Q: The target is a BspC domain-containing protein from Chitinolyticbacter.

Target sequence: MNRLLLPLLLAAPLLASAAEAPQAVSADVIRCYERLLERVPKRTPYSSILASESQLAAGQVERQRSAFSSRISQPVDARVIIRGTGWRERTEVPLWLKCGLNNGQIVTWEVEKRVSQNPS

Starting minibinder: MEELDKKFKELEKEFNKLQREGLKSKRKFGLKEEFSEFFEIFREIHAFYFAAKDDPEAKEKIIKAFEKLIKEFRKELKQ

Predicted complex (target, then binder):
């Protein structure tokens, strides 16, 4: 019987009812994550992705004209970088969730296994 | 066993959809502590499901817990 699992699930929301304000998250980070929630399961081996509230709040927007990544030379004027997790079959994989922006619009994206402190 | 894995993948897709719906909602912009807890429970469900790889009875119980998580997430999104 999964009684430990069920009580833990029910109790956690009640204990987390603190009146603290939600963490602020960049609008570009939110749009990137939303796009990747749609695209990643369709275009990659990862069936799902997740970034926690703190990972989204720590999401970076690098505003500099550059090539998007080492694999995708698309020029962008901003790059969104989010630490997240993906699942492929039975394997949990730490991922960089990345979007390239031009004039506030997502023009390219990539997910990359996190093997270093910085995305490529 | 393959039917359980297929159902699990269907629930994953539904959870992804609910995340997208929550991100689009102006009421949920900024992500509240309640959603952080749903995300951690989702991670635990994955860990438990993969740990139960050769135990279909345990997999069935974890799937029922996942269905409950999705139901609670939908309920929170409507409020």
């Amino acid at each position: 019987m999964n009684r430990l699992l069920l009580p833990l699930l029910l109790a956690a929301p009640l204990l987390a009812s603190a009146a603290e304000a939600p963490q602020a998250v960049s609008a570009d980070v939110i749009r990137c994550y939303e796009r990747l929630l749609e695209r990643v399961p369709k275009r990659t081996p990862y069936s799902s992705i997740l970034a926690s509230e703190s990972q989204l709040a720590a999401g970076q927007v690098e505003r500099q004209r550059s090539a998007f990544s080492s694999r995708i030379s698309q020029p962008v004027d901003a790059r969104v970088i989010i630490r997240g997790t993906g699942w492929r079959e039975r394997t949990e994989v730490p991922l960089w969730l990345k979007c390239g922006l031009n004039n506030g619009q997502i023009v390219t994206w990539e997910v990359e296994k996190r093997v270093s402190q910085n995305p490529s | 066993m393959e039917e359980l894995d297929k159902k699990f993948k269907e629930l994953e897709k539904e959870f992804n959809k609910l995340q997208r719906e929550g991100l689009k909602s102006k009421r949920k912009f900024g992500l509240k502590e309640e959603f952080s807890e749903f995300f951690e429970i989702f991670r635990e469900i994955h860990a438990f499901y993969f740990a139960a790889k050769d135990d279909p009875e345990a997999k069935e119980k974890i799937i029922k817990a996942f269905e409950k998580l999705i139901k609670e997430f939908r309920k929170e999104l409507k409020q």

A: Every structure here, and every gain, loss or neutral effect, is a computational estimate rather than a measurement.

Q: What does glutamate in place of the binder's Leu23 do? The leucine rests against the target's Ile30, Tyr33 and Glu34.

A: It is predicted to weaken binding greatly. No reliable pose emerges, probably because an acid suits neither this largely nonpolar patch nor the target's Glu34.

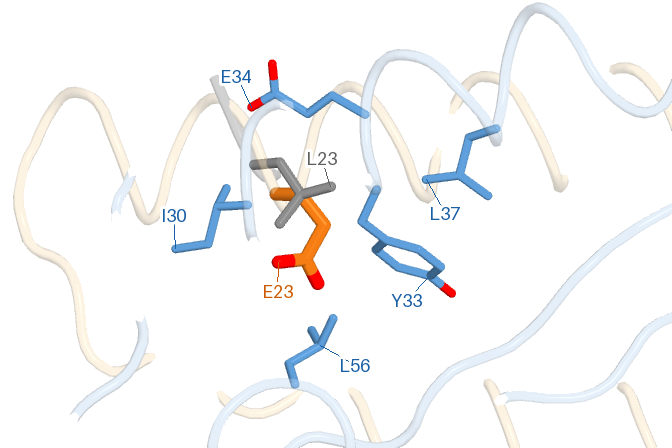
Glutamate (orange) in place of Leu23 (gray), with the target's Ile30, Tyr33 and Glu34 (blue). Each close-up shows one of several predicted models, with close polar atoms joined by dashes; the text follows the consensus of the predictions, so the two can differ.

Q: And glutamine in place of Phe35, which has no stable contact in the second helix?

A: That is expected to help, and becomes the working design. Gln35 only grazes the target's Glu53, but the binder shifts, bringing its Phe8 and Tyr49 against the target's Arg90. The benefit may be indirect.

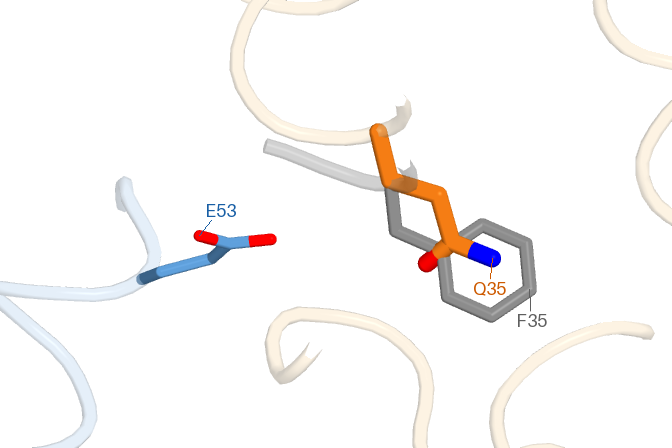
Glutamine in place of Phe35, near the target's Glu53.

Q: Next come lysine in place of Glu12, leucine in place of Phe29 and tyrosine in place of Phe48. Only Glu12 makes steady contact, hydrogen-bonding to the target's Ser47 and Ser48.

A: This variant is predicted to bind more weakly. Lys12 keeps only the Ser47 bond, and the shifted binder loses Phe8 and Tyr49's contacts with the target's Arg90. No substitution can be blamed alone.

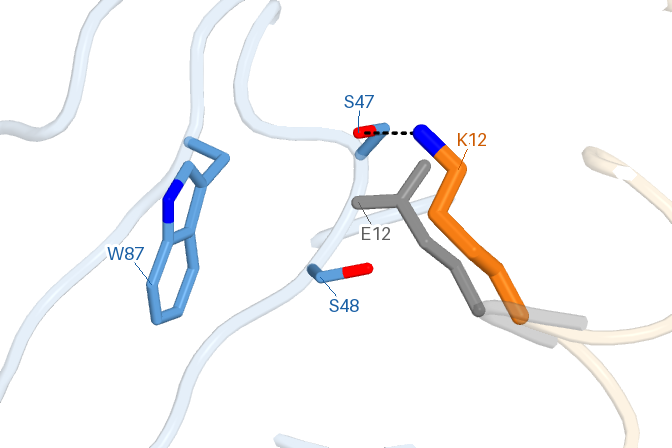
Lysine in place of Glu12, with the target's Ser47 and Ser48.

Q: What about glycine in place of Ala65, which has no lasting contact in the third helix?

A: Predicted binding is about the same. Glycine makes no steady contact either, and the working design stays.

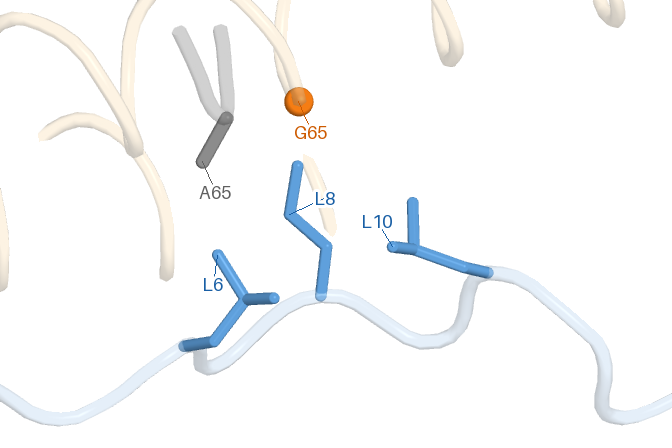
Glycine in place of Ala65, with the target's Leu6, Leu8 and Leu10.

Q: And lysine in place of Leu31, a loop residue brushing the target's Gln23 and Glu53?

A: Little change is expected, and it is not kept. Lysine loses those light contacts, which apparently contribute little here.

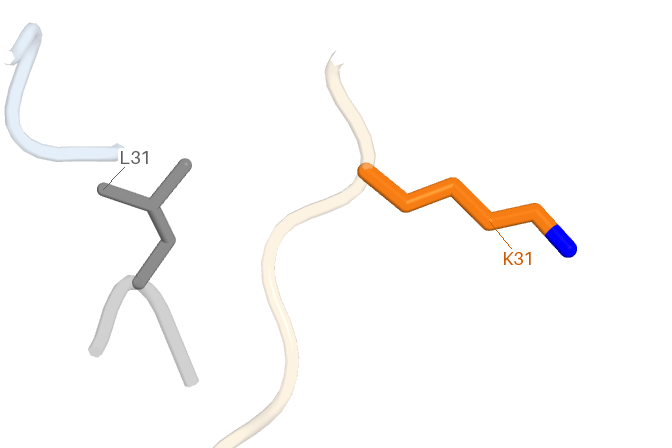
Lysine in place of Leu31, overlaid, with no target residue close enough to draw.

Q: The binder's Phe42 lies against the target's Ser48, Leu50 and Trp87. How does leucine in its place fare?

A: It is expected to hurt. The pose moves and leucine only skims Leu50 and Trp87, suggesting that a broad aromatic ring fills this space better.

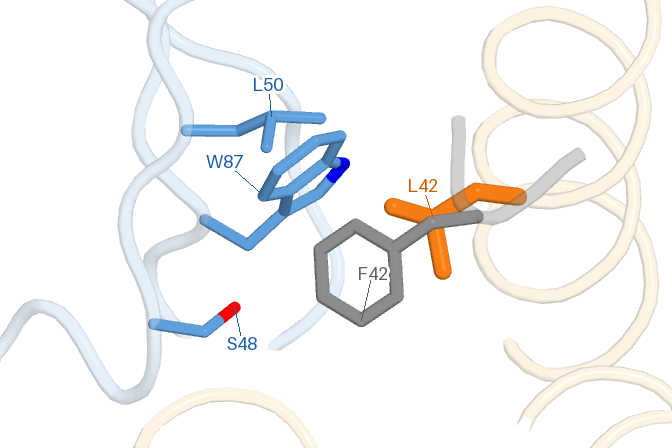
Leucine in place of Phe42, with the target's Ser48, Leu50 and Trp87.

Q: What about glutamate in place of Tyr49, which leans on the target's Arg90?

A: This is predicted to strengthen binding and is carried forward. In a shifted pose, glutamate keeps the contact and adds a salt bridge to Arg90, the likely source of the gain.

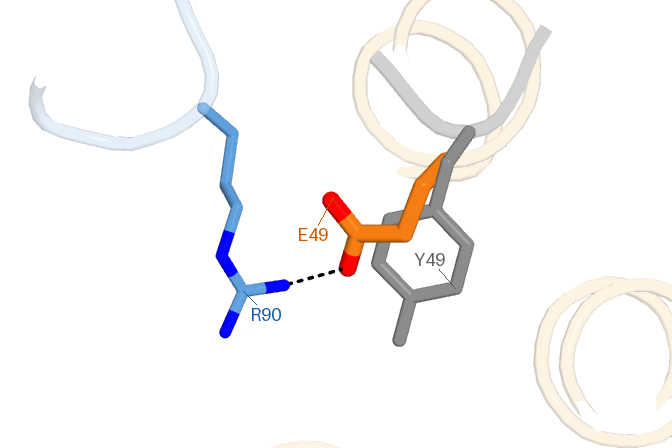
Glutamate in place of Tyr49, beside the target's Arg90.

Q: And arginine in place of Phe42, now touching the target's Ser48 and Trp87?

A: It is expected to be a far weaker binder. No dependable pose is found; a flexible, charged side chain presumably replaces the ring poorly.

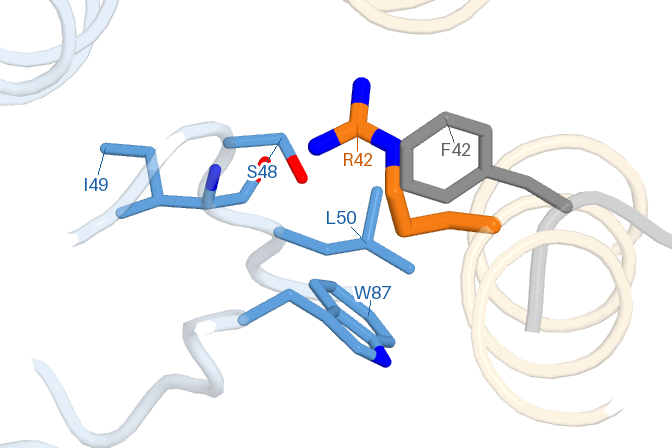
Arginine in place of Phe42, laid onto the earlier pose by the target's Ser48 and Trp87.

Q: The next step puts glutamate in place of Arg20, phenylalanine in place of Leu31 and serine in place of Phe39. On the target, Arg20 touches Leu37 and Glu38, Leu31 touches Glu53, and Phe39 touches Leu50 and Ser52.

A: The combination is predicted to bind much more weakly. Although Phe31 adds the target's Leu56, Glu20 loses Glu38 and Ser39 loses Ser52. Repulsion between Glu20 and the target's Glu38 may contribute.

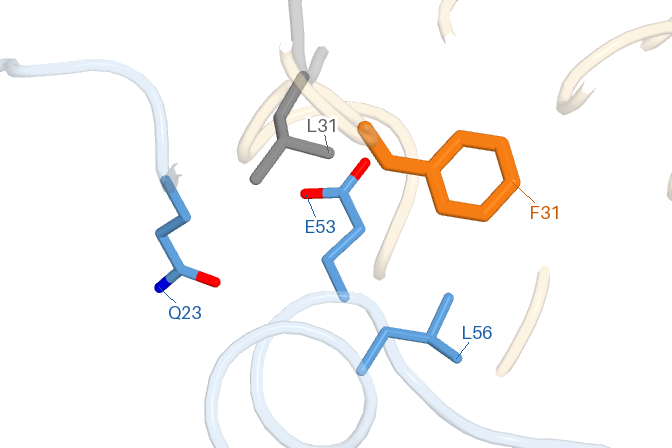
Phenylalanine in place of Leu31, with the target's Glu53 and Leu56.

Q: What of tyrosine in place of Arg20, glutamate in place of Gln35 and histidine in place of Phe42? Respectively, these contact the target's Leu37 and Glu38, graze its Glu53, and meet its Ser48 and Trp87.

A: Together they are expected to hurt badly. With no trustworthy pose, contacts cannot show why, though losing Phe42 is a plausible factor.

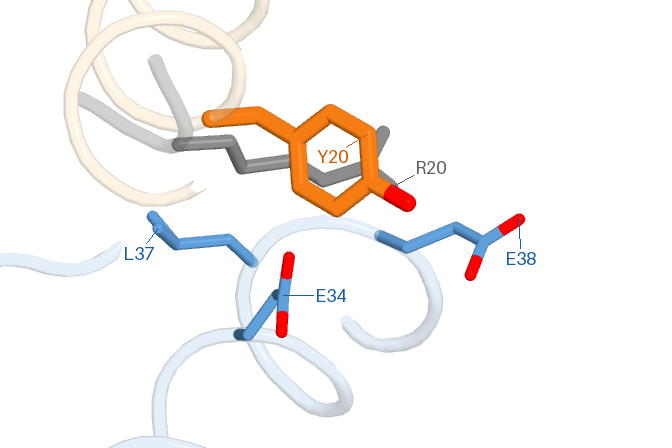
Tyrosine in place of Arg20, with the target's Leu37 and Glu38.

Q: And aspartate in place of Glu49, which touches and forms a salt bridge with the target's Arg90?

A: The variant is predicted to bind more tightly and becomes the working design. The bridge survives, while the binder's Asp5 also pairs with Arg90 and its Arg20 with the target's Glu38. The shorter acid may seat the binder better.

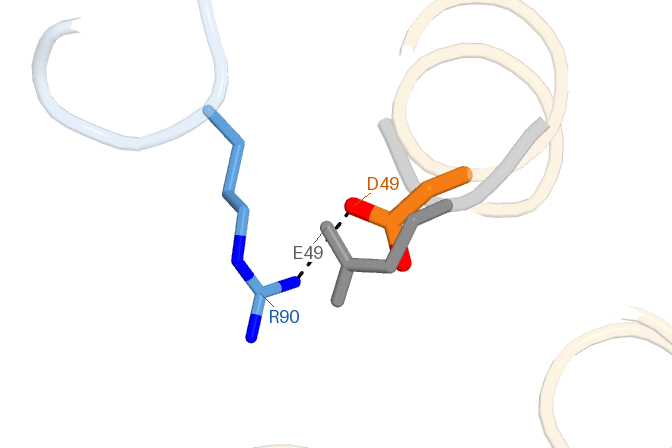
Aspartate in place of Glu49, beside the target's Arg90.

Q: In this design, what does arginine do in place of Phe42, still against the target's Ser48 and Trp87?

A: It is again predicted to weaken binding sharply. Arginine hydrogen-bonds to Ser48 but leaves Trp87, and the bond apparently cannot make up for the ring.

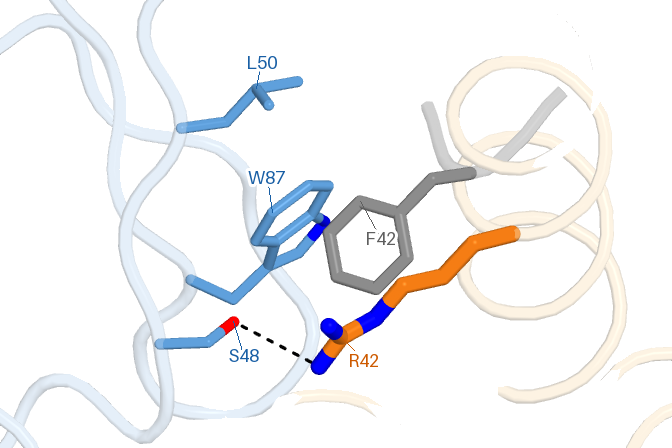
Arginine in place of Phe42, with the target's Ser48, Leu50 and Trp87.

Q: How about serine in place of Lys32, a loop residue just reaching the target's Glu53?

A: That is expected to be a much weaker binder. Serine grazes Glu53 too, so local contacts don't explain it. Elsewhere, losses include the salt bridge from the binder's Arg27 to the target's Glu34.

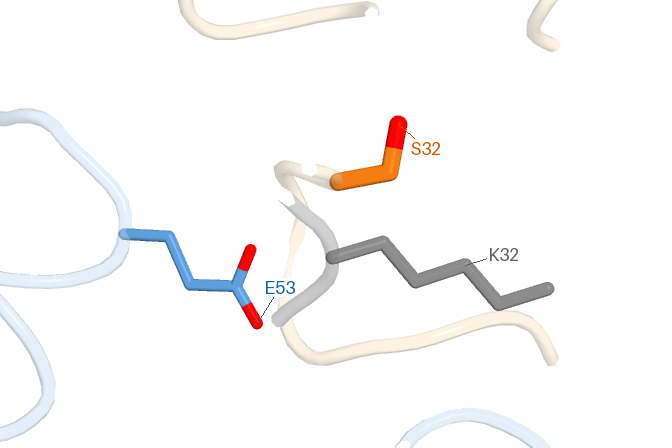
Serine in place of Lys32, overlaid near the target's Glu53.

Q: Next are aspartate in place of Asn16, tyrosine in place of Arg27 and isoleucine in place of Phe42. On the target, Asn16 bonds to Ser47's backbone and touches Ser48, Arg27 touches Ile30 and pairs with Glu34, and Phe42 meets Ser48 and Trp87.

A: These are predicted to weaken binding. The binder shifts, and the substituted positions lose the backbone bond, the salt bridge and the Trp87 contact. Any of these could matter.

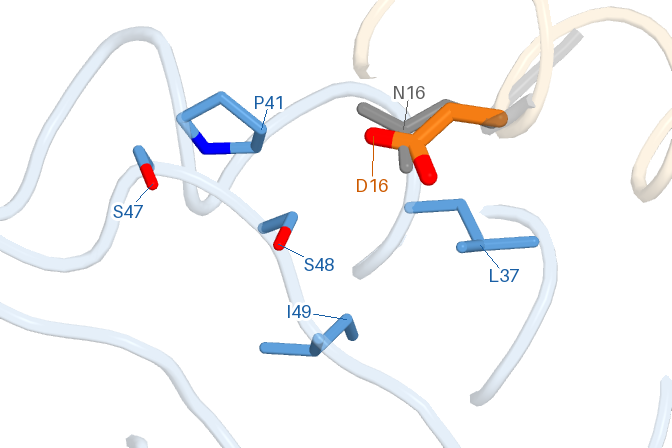
Aspartate in place of Asn16, overlaid near the target's Leu37, Ser47 and Ser48.

Q: And glutamate in place of Lys32, at the fringe of the target's Glu53?

A: No real change is predicted, so the working design stands. The faint contact persists, and positive charge here seems unnecessary.

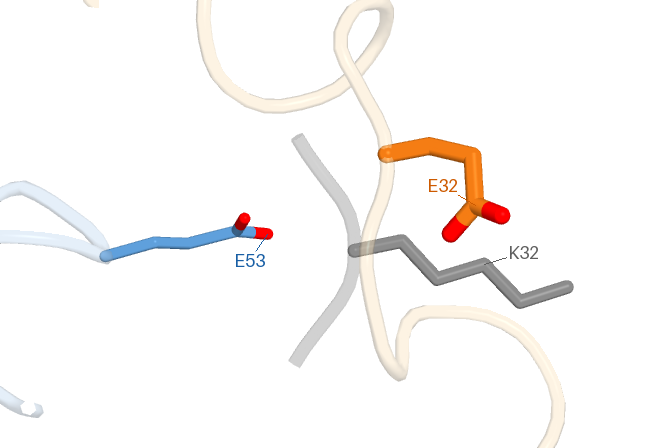
Glutamate in place of Lys32, near the target's Glu53.

Q: What about aspartate in place of Lys32, with lysines in place of Phe39 and His46? On the target, Lys32 grazes Glu53, Phe39 covers Leu50, Ala51 and Ser52, and His46 rests on Trp87.

A: The trio is expected to help and is adopted. Asp32 makes a backbone hydrogen bond with the target's Glu53. Lys39 keeps the Leu50 contact, bonds to Ala51's backbone and pairs with Glu53, while Lys46 stays on Trp87. Lysine's greasy stem and charged tip plausibly suit such mixed surfaces, but the credit cannot be divided.

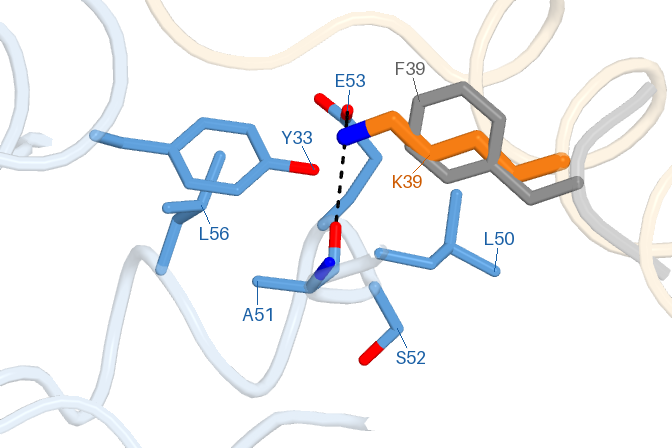
Lysine in place of Phe39, with the target's Leu50, Ala51 and Glu53.

Q: Now alanine in place of Gly30, glutamate in place of Asp32 and leucine in place of Phe42? On the target, Gly30 brushes Gln23, Asp32 bonds with Glu53, and Phe42 meets Leu50 and Trp87.

A: This is predicted to bind far more weakly. In a shifted pose, Ala30 gains a backbone bond with the target's Glu53, but Glu32 brings like charge close to it, and Leu42 loses Leu50. Repulsion and poorer packing may both count.

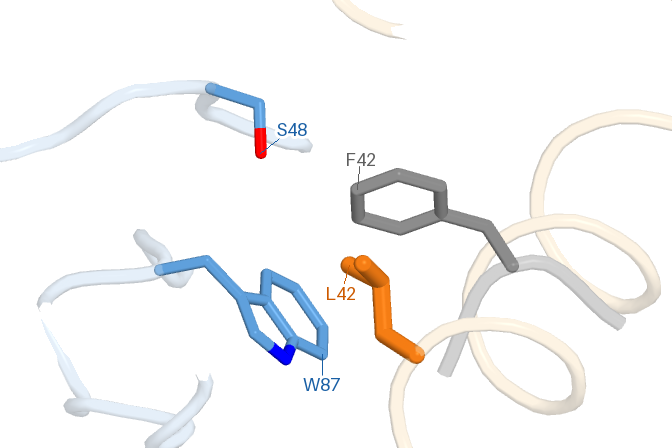
Leucine in place of Phe42, overlaid by the target's Ser48 and Trp87.

Q: And histidine in place of Phe29, arginine in place of Phe42 and lysine in place of Glu57? Phe29 skims the target's Pro22, Phe42 meets its Leu50 and Trp87, and Glu57 has no steady partner.

A: They are expected to hurt. Arg42 keeps both contacts, bonds to the target's Ser48 and Thr85, and pairs with its Glu92. However, the binder moves and its Lys26 and Arg27 lose their salt bridges, perhaps outweighing those gains.

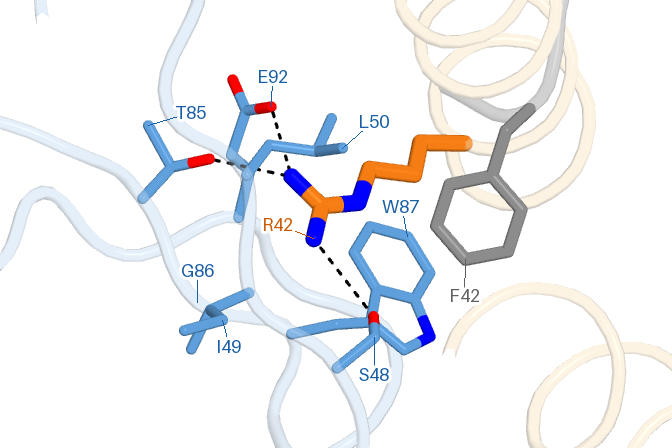
Arginine in place of Phe42, overlaid with the target's Ser48, Thr85, Trp87 and Glu92.

Q: What about arginine in place of Phe42, glutamate in place of Asp49 and valine in place of Ile70? Phe42 meets the target's Leu50 and Trp87, Asp49 pairs with its Arg90, and Ile70 has no regular contact.

A: The result is expected to be a far weaker binder. Glu49 holds the target's Arg90, and Arg42 pairs with Glu92 but leaves Leu50. The pose shifts, again breaking the bridges from the binder's Lys26 and Arg27. Losing the ring is a likely contributor.

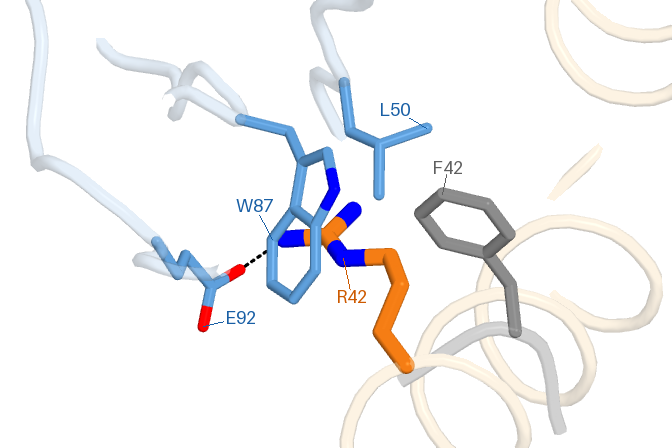
Arginine in place of Phe42, overlaid with the target's Leu50, Trp87 and Glu92.

Q: Which design comes out best overall?

A: The working design carrying Asp32, Gln35, Lys39, Lys46 and Asp49, which is predicted to bind much more tightly than the start.

Its sequence: MEELDKKFKELEKEFNKLQREGLKSKRKFGLDEEQSEFKEIFREIKAFDFAAKDDPEAKEKIIKAFEKLIKEFRKELKQ

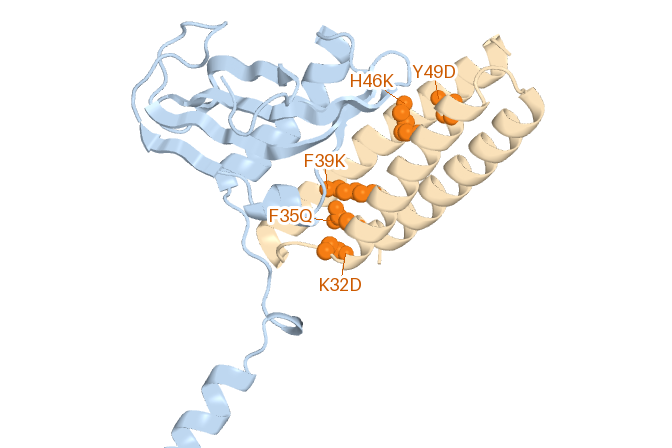
The final complex, with the target pale blue, the binder pale orange and the changed side chains as orange spheres.

Q: What does this target want from a binder?

A: The predictions favor two nonpolar anchors: the binder's Leu23 against the target's Ile30 and Tyr33, and its Phe42 against Leu50 and Trp87. They also favor an acid at binder position 49, preferably aspartate, facing the target's Arg90, and glutamine over phenylalanine at 35.

Around these, the best model pairs the binder's Lys26 and Lys39 with the target's Glu53, Arg27 with Glu34, and Arg43 with Glu92. The binder's Glu12 and Gln19 supply hydrogen bonds, and its Lys46 lies on the target's Trp87. Asp32, Lys39 and Lys46 are supported only as a group.

The predictions argue against glutamate at binder position 23, serine at 32, and trading the ring at 42 for a smaller or charged side chain, even one offering new polar contacts.